# Mutational analysis of a minibinder against a DUF3846 domain-containing protein

The target was a DUF3846 domain-containing protein from Microbacteriaceae, possibly represented here by a single domain. Its site spanned helices and loops, with aromatic and aliphatic side chains alongside charged ones. The binder was a 65-residue minibinder with two helices joined by a loop. All structures and binding outcomes described here were computed, and none was measured in an experiment.

Target sequence: MVRGIYLPADDREELVVRDFADASDYTRCVDGYFESVDVPDLGITIYVNEIGLLRRLPFNSRASFLWWYYVPAARESLLVGDAVIVGWPDADGESTDVPDAVLWLLTEPIEHGITVRLDNAPGSDVHPMSRLAQIVLPLTAGDPSLLMSSARFASYFDALAWALVLEQRWPEADGVKVVPLVEGRPRPDR

Starting binder sequence: MSKSKEEAFEEVKPFIKDIVDGMFEKFKKAIKKSGNPDIDEDEIKEILDPYGDYLKNIFYKQLSQ

Predicted structure:
Amino acid sequence: MVRGIYLPADDREELVVRDFADASDYTRCVDGYFESVDVPDLGITIYVNEIGLLRRLPFNSRASFLWWYYVPAARESLLVGDAVIVGWPDADGESTDVPDAVLWLLTEPIEHGITVRLDNAPGSDVHPMSRLAQIVLPLTAGDPSLLMSSARFASYFDALAWALVLEQRWPEADGVKVVPLVEGRPRPDR
Amino acid sequence: MSKSKEEAFEEVKPFIKDIVDGMFEKFKKAIKKSGNPDIDEDEIKEILDPYGDYLKNIFYKQLSQ
Repeated sequence: MVRGIYLPADDREELVVRDFADASDYTRCVDGYFESVDVPDLGITIYVNEIGLLRRLPFNSRASFLWWYYVPAARESLLVGDAVIVGWPDADGESTDVPDAVLWLLTEPIEHGITVRLDNAPGSDVHPMSRLAQIVLPLTAGDPSLLMSSARFASYFDALAWALVLEQRWPEADGVKVVPLVEGRPRPDR
Repeated sequence: MSKSKEEAFEEVKPFIKDIVDGMFEKFKKAIKKSGNPDIDEDEIKEILDPYGDYLKNIFYKQLSQ
């Protein structure tokens, strides 16, 4: 039995934390033979239908944005159809439990924010950043290069989607990170 | 079974619009919950619309395989 996440393509459906008995459970969840993508920084594998694009299965925005956020090279590819998330394979090639840190990020009813680190100080009128001032503000008065989203997102996936928007719209940013907010302040993403 | 590339792309466009519209609505809710004042919705849409175009390009490339 392997603990993982069933992530429907329809983002109106909540994810389901469950145990998977074997690979036939993956096959049932994705409705056919599956292929995998890895997210090494999270220690997870995402399974989707191997012919989902040929079958015109619906875009899975949560799975795709999660993959793209951690694996920028993947941003020219799509994940479609229902997805299964489990931990990275062990030395024997067997699936492992999804990491507790990932379960916490994806399931805890906490708010998330987005931090942006700039190479240059914000506030220059010649940078597109002035149009982004509604989205990000200085986190502290003492460090103008560290910005925080004015929005507090109810789910990690919503914050991920907007982090990807900021990264594309703001290529000068040194880092765009989704961070959990505990008592209204940012904490490191784990 | 399979559709032409152009027919498949026309079916995808409404999904991309729904995704971008949903991101906009979720952002508005997140801003209001933070206690921030009025949002200039046109500026937020200006930020999001090019990302919608980016998503369309990714879908189009994938459908051309």

In the starting model, binder helix 1 ran from target F59 past D158 and W162 to the S150–F153 loop. Helix 2 returned from target L132 past V165 to W68 and L78. Each variant was made from, and compared with, the parent sequence, meaning the best design at that point. Mutation positions refer to the binder.

Variant 1. Mutating K to W at position 3, in helix 1, gave a design that greatly underperformed the parent sequence in silico. The lysine had only grazed target R56, yet the variant could not be placed reliably on the target. So marginal a contact did not explain the result.

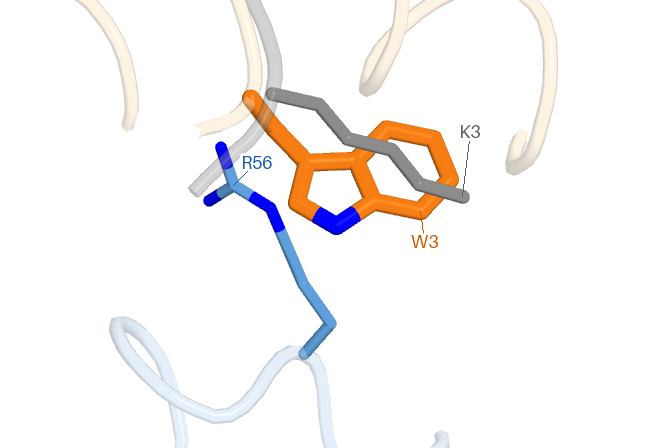
K to W at position 3, overlaid on the parent pose near target R56, with the old side chain gray, the new one orange and target residues blue. The close-ups each come from a single predicted structure, whose polar contacts are dashed; the discussion ignores those that don't recur across predictions.

Variant 2. With L to P at position 48, in helix 2, the binder underperformed in silico. The leucine had rested against target W162 and V165, and the variant had no dependable binding mode. Proline lacks a backbone amide hydrogen and probably disturbed the helix.

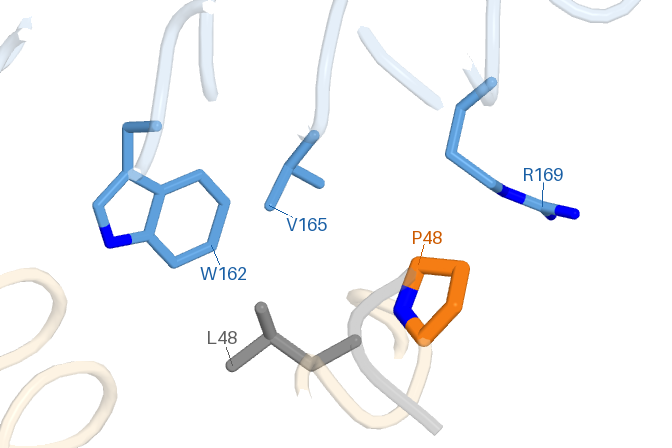
L to P at position 48, overlaid on the parent pose, with target W162, V165 and R169.

Variant 3. I to W at position 44, in helix 2, underperformed by a wide margin in silico. The isoleucine had sat against target I135 and W162, whereas the tryptophan left the complex poorly defined. The indole ring may have been too bulky for that space.

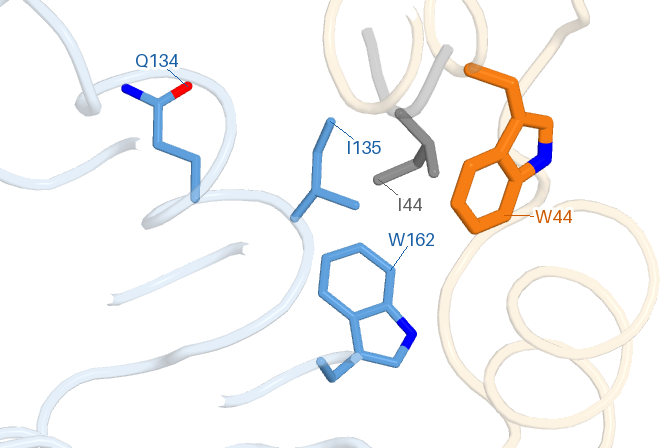
I to W at position 44, with target Q134, I135 and W162.

Variant 4. L to K at position 48 outperformed the starting design in silico and became the parent sequence. The lysine gave up the leucine's packing against target W162 and V165 and found no lasting partner. Elsewhere, binder F24 met target W162, binder N36 hydrogen-bonded to target S150, and binder E43 formed a salt bridge with target R131. Binder M23 lost its backbone hydrogen bond to target W162, and binder I31 and S34 lost packing against target S150 and R152, respectively. The benefit thus seemed to come from a resettled interface. With leucine dispensable, the earlier proline result more likely reflected backbone strain than lost packing.

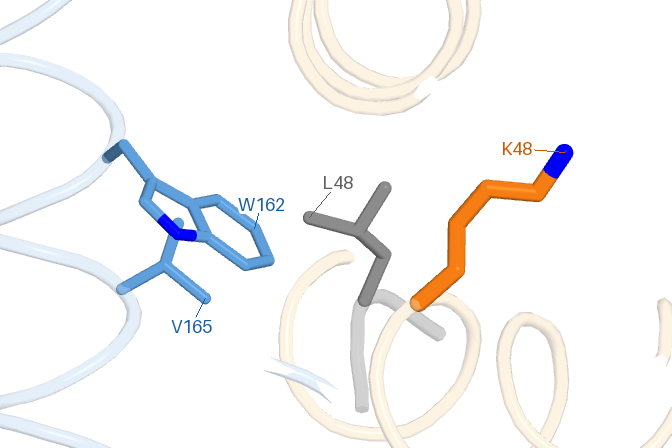
L to K at position 48, with target W162 and V165.

Variant 5. Changing S to G at position 34, at the end of helix 1, outperformed the parent sequence in silico and was retained. The serine's hydrogen bond to the target S150 backbone gave way to glancing contact with S150 and R152, while binder A30 gained a backbone-to-backbone hydrogen bond with target R152. Removing the side chain may have let the helix settle closer to this loop. Binder I47 and P50 lost contact with target M129 and R169, respectively.

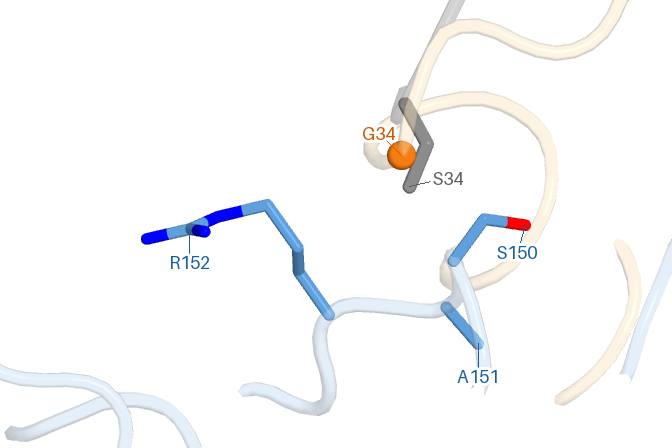
S to G at position 34, with target S150, A151 and R152.

Variant 6. A to G at position 30, in helix 1, underperformed heavily in silico. Besides its backbone bond to target R152, the alanine had touched target F153. No reliable complex emerged with glycine, perhaps because it removed the packing methyl group and loosened the helix.

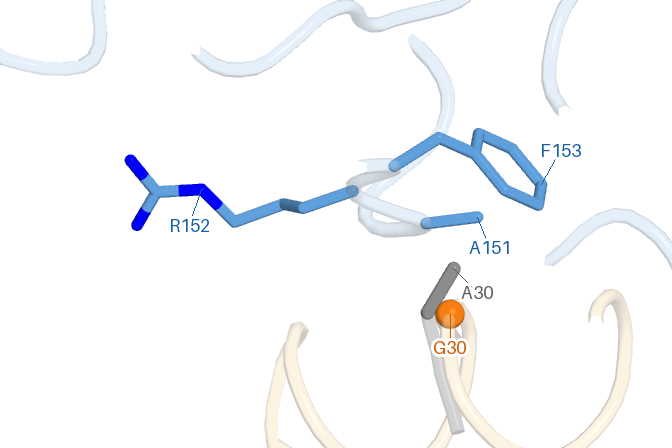
A to G at position 30, with target A151, R152 and F153.

Variant 7. The design carrying E to F at position 46, in helix 2, strongly underperformed in silico. The glutamate had only brushed target R169, whereas the phenylalanine lay against target P128, and binder I47 regained target M129. These added contacts did not account for the decline.

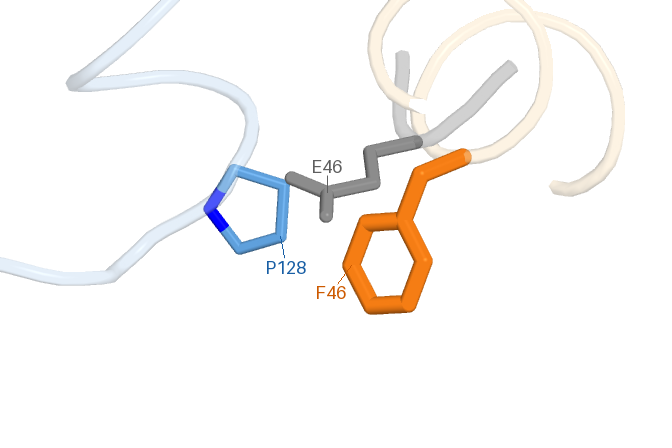
E to F at position 46, with target P128.

Variant 8. Introducing A to Q at position 30 caused the binder to underperform greatly in silico. The alanine's fit against target R152 and F153 gave way to an uncertain placement. Together with the glycine result, this suggested a close-fitting spot that suited a methyl group but not a long polar side chain.

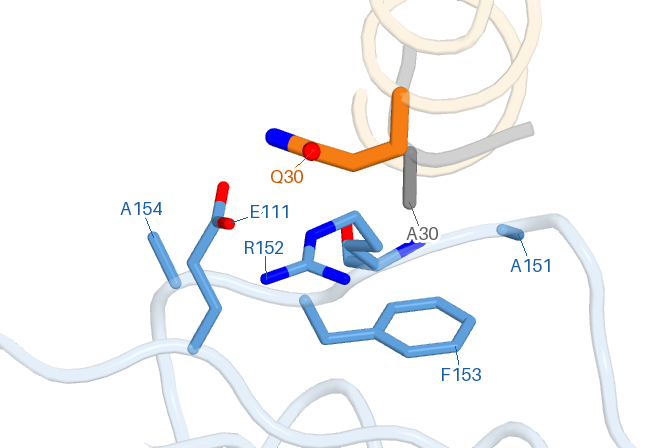
A to Q at position 30, with target E111 and A151–A154.

Variant 9. N to Y at position 36, in the binder's loop, underperformed severely in silico. The tyrosine kept the asparagine's contact with target I135 but lost its hydrogen bond to target S150. The short amide probably offered a bonding geometry that the larger ring could not match.

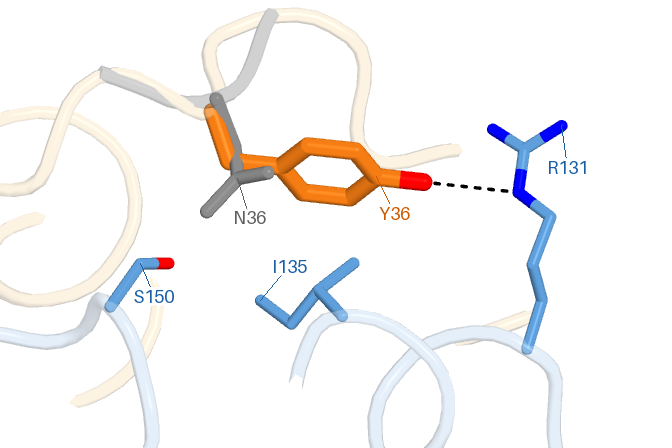
N to Y at position 36, with target R131, I135 and S150.

Variant 10. After mutation of L to M at position 55, in helix 2, the design underperformed by a large margin in silico. The leucine had leaned on target W68, and the variant lacked a trustworthy bound arrangement. Both residues are hydrophobic, so leucine's branched, less flexible shape may have mattered.

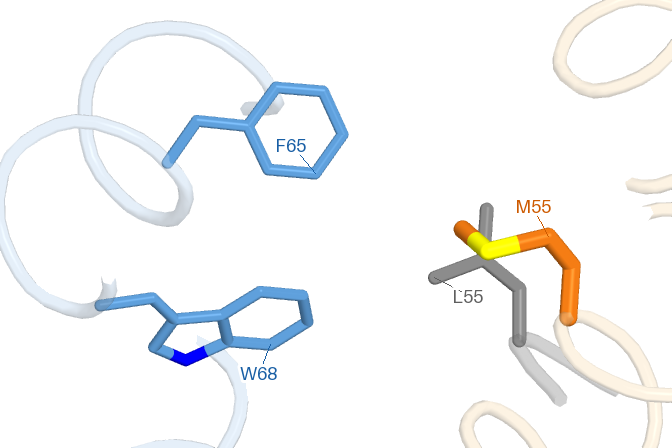
L to M at position 55, overlaid on the parent pose, with target F65 and W68.

Variant 11. K to E at position 33, in helix 1, underperformed the parent sequence in silico. The lysine had formed a salt bridge with target E111 and lain along target R152, while the glutamate held no persistent contact. Losing the charge pair apparently outweighed new packing of binder A8 against target R56 and of binder I31 and N36 against target Q134.

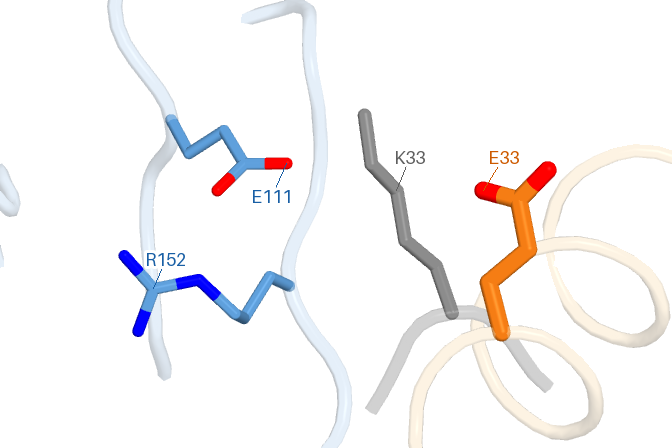
K to E at position 33, with target E111 and R152.

Variant 12. With G to P at position 34, the binder underperformed sharply in silico. The glycine had skimmed target S150 and R152, but the proline variant could not be positioned with confidence. Its rigid ring may have distorted the helix end beside this target loop.

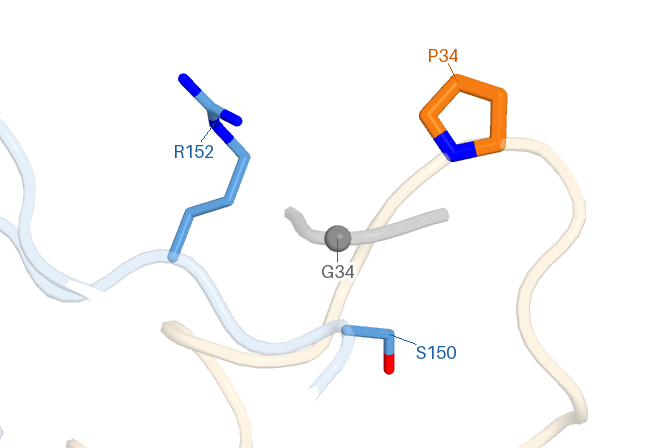
G to P at position 34, overlaid on the parent pose, with target S150 and R152.

Variant 13. G to Y at position 34, I to F at position 47 and K to N at position 61 together underperformed greatly in silico. Unlike glycine, the tyrosine pressed against target A151, R152 and F153. In helix 2, position 47 kept target L132 but exchanged W162 and W170 for M129 and V165, and position 61 lost its salt bridge to target E76. Binder N36 gained contact with target Q134. However, binder K26 lost its packing against target D158, binder A30 its backbone bond to target R152, and binder K33 its salt bridge to target E111. The tyrosine may have displaced helix 1, although no mutation was tested alone.

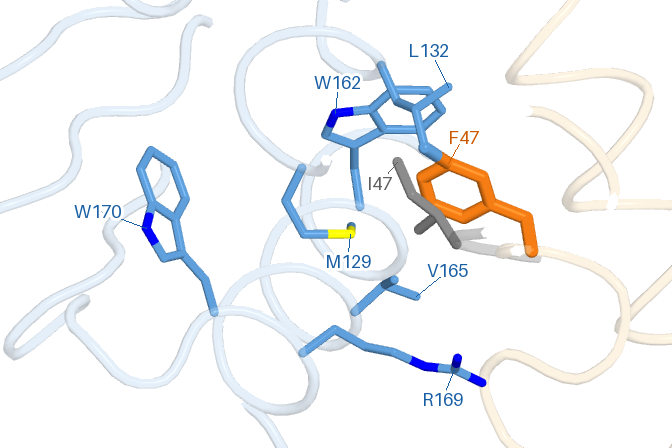
I to F at position 47, with target M129, L132, W162, V165, R169 and W170.

Variant 14. K to H at position 26, in helix 1, strongly underperformed in silico. The lysine had lain against target D158 in a salt bridge, and the variant yielded no well-defined complex. Histidine, shorter and mostly neutral, probably could not sustain that pairing.

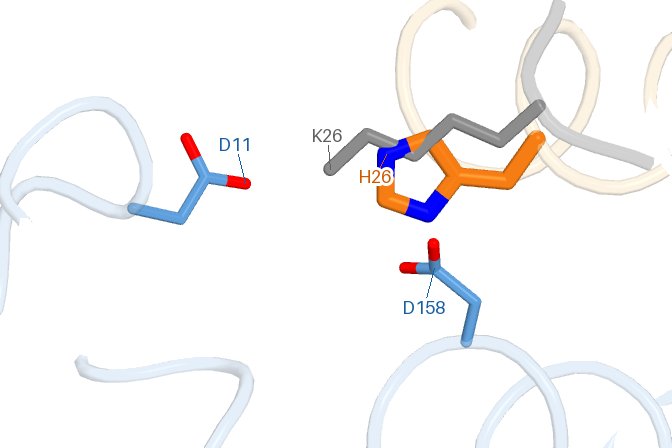
K to H at position 26, overlaid on the parent pose, with target D11 and D158.

Variant 15. Mutating F to V at position 59, in helix 2, left the design underperforming heavily in silico. The binder's ring had spanned target F59 and L78, but valine reached only L78. New interactions of binder M23, N36 and I47 with target A161, Q134 and M129, respectively, evidently did not compensate.

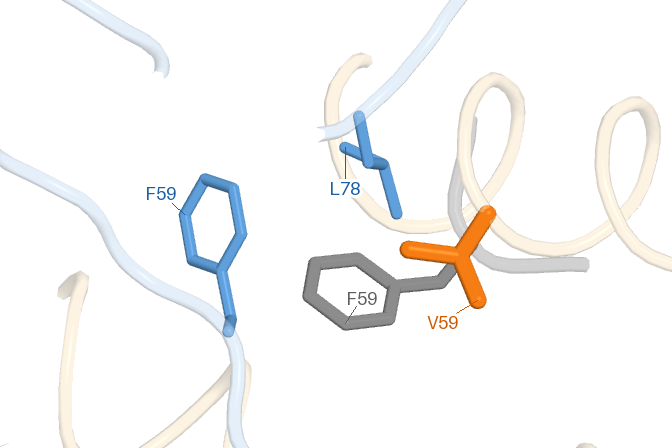
F to V at binder position 59, with target F59 and L78.

Variant 16. F to I at position 59 underperformed by a wide margin in silico. Isoleucine likewise kept target L78 and lost target F59. Binder M23 gained target A161, while binder K61 lost its salt bridge to target E76. Both replacements pointed to a need for the aromatic ring's reach, although their β-branching may also have suited the helix poorly.

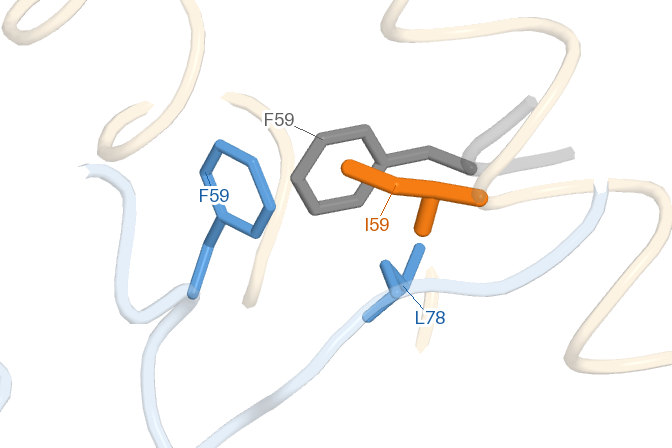
F to I at binder position 59, with target F59 and L78.

Variant 17. The design with F to T at position 15, in helix 1, outperformed in silico and became the parent sequence. Neither residue engaged the target consistently, so the effect was presumably indirect. Binder M23, F27 and A30 gained packing against target A161, L132 and R152, respectively, while binder I58 lost target W68.

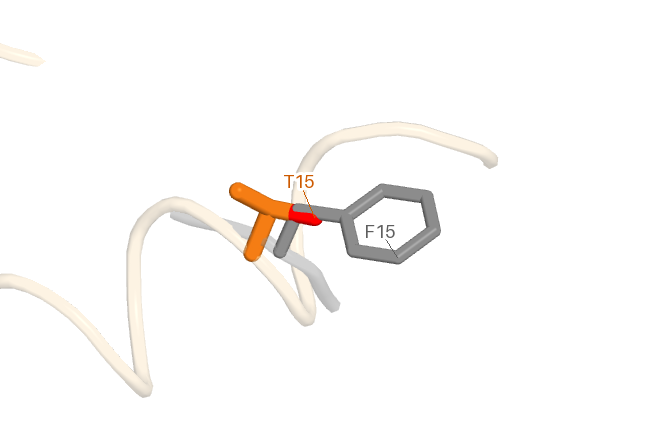
F to T at position 15, with no target residue near enough to be drawn.

Variant 18. G to R at position 22, I to F at position 31 and Q to N at position 62 together outperformed the parent sequence in silico and were retained. In helix 1, where glycine had no stable contact, the arginine formed a salt bridge with target D11 and lay against target R12 despite their like charges. The phenylalanine kept the isoleucine's contacts with target Q134 and A151 and also reached W162. In helix 2, the asparagine preserved the glutamine's hydrogen bond to the target E76 backbone and its contact with L78. Binder F27 exchanged target L132 for A161 and V165, and binder L55 gained target F65, while binder M23 and A30 lost their recently gained packing. The new salt bridge and fuller aromatic packing were plausible contributors, but their effects could not be separated.

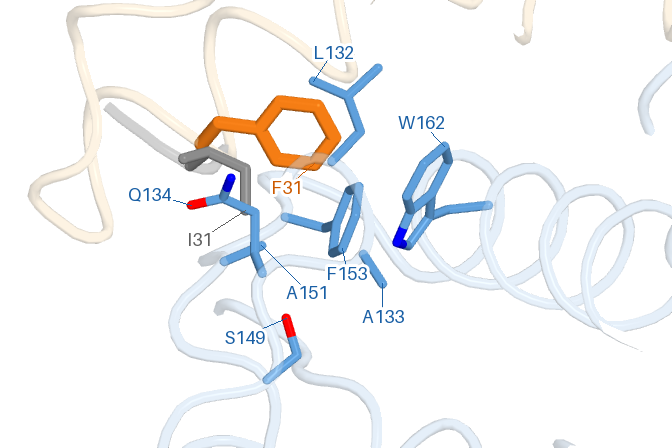
I to F at position 31, with surrounding target residues including Q134, A151, F153 and W162.

Variant 18 was the best design overall, far outperforming the start in silico with a confidently predicted interface. It carried F to T at position 15, G to R at 22, I to F at 31, S to G at 34, L to K at 48 and Q to N at 62.

Final binder sequence: MSKSKEEAFEEVKPTIKDIVDRMFEKFKKAFKKGGNPDIDEDEIKEIKDPYGDYLKNIFYKNLSQ

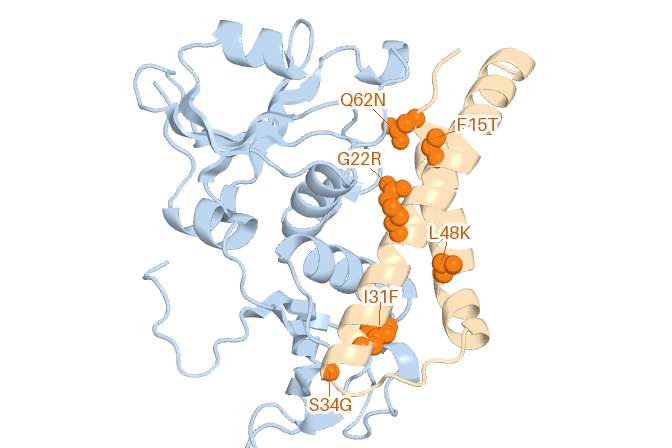
The final complex, with the target pale blue, the binder pale orange and side chains that differ from the start as orange spheres.

Overall, the predictions favored closely fitted hydrophobic side chains on both helices. Binder F27 and F31 covered the region around target W162, although neither was tested alone. Binder L55, I58 and F59 covered target F59, F65, W68 and L78, with leucine preferred at position 55 and an aromatic ring at 59. Beside the target S150–F153 loop, the models favored compact binder residues: alanine at 30, glycine at 34 and a hydrogen-bonding asparagine at 36. Positive charges at binder positions 22, 26, 33 and 61 paired with target D11, D158, E111 and E76, respectively, with the clearest support for the lysines at 26 and 33. Positions 15 and 48 did better with threonine and lysine than with their original hydrophobic residues.

The predictions disfavored proline at binder positions 34 and 48, glycine or glutamine at 30, and loss of positive charge at 26 or 33. They also disfavored methionine at 55, smaller β-branched residues at 59, and the bulky aromatics tried at 3, 36, 44 and 46.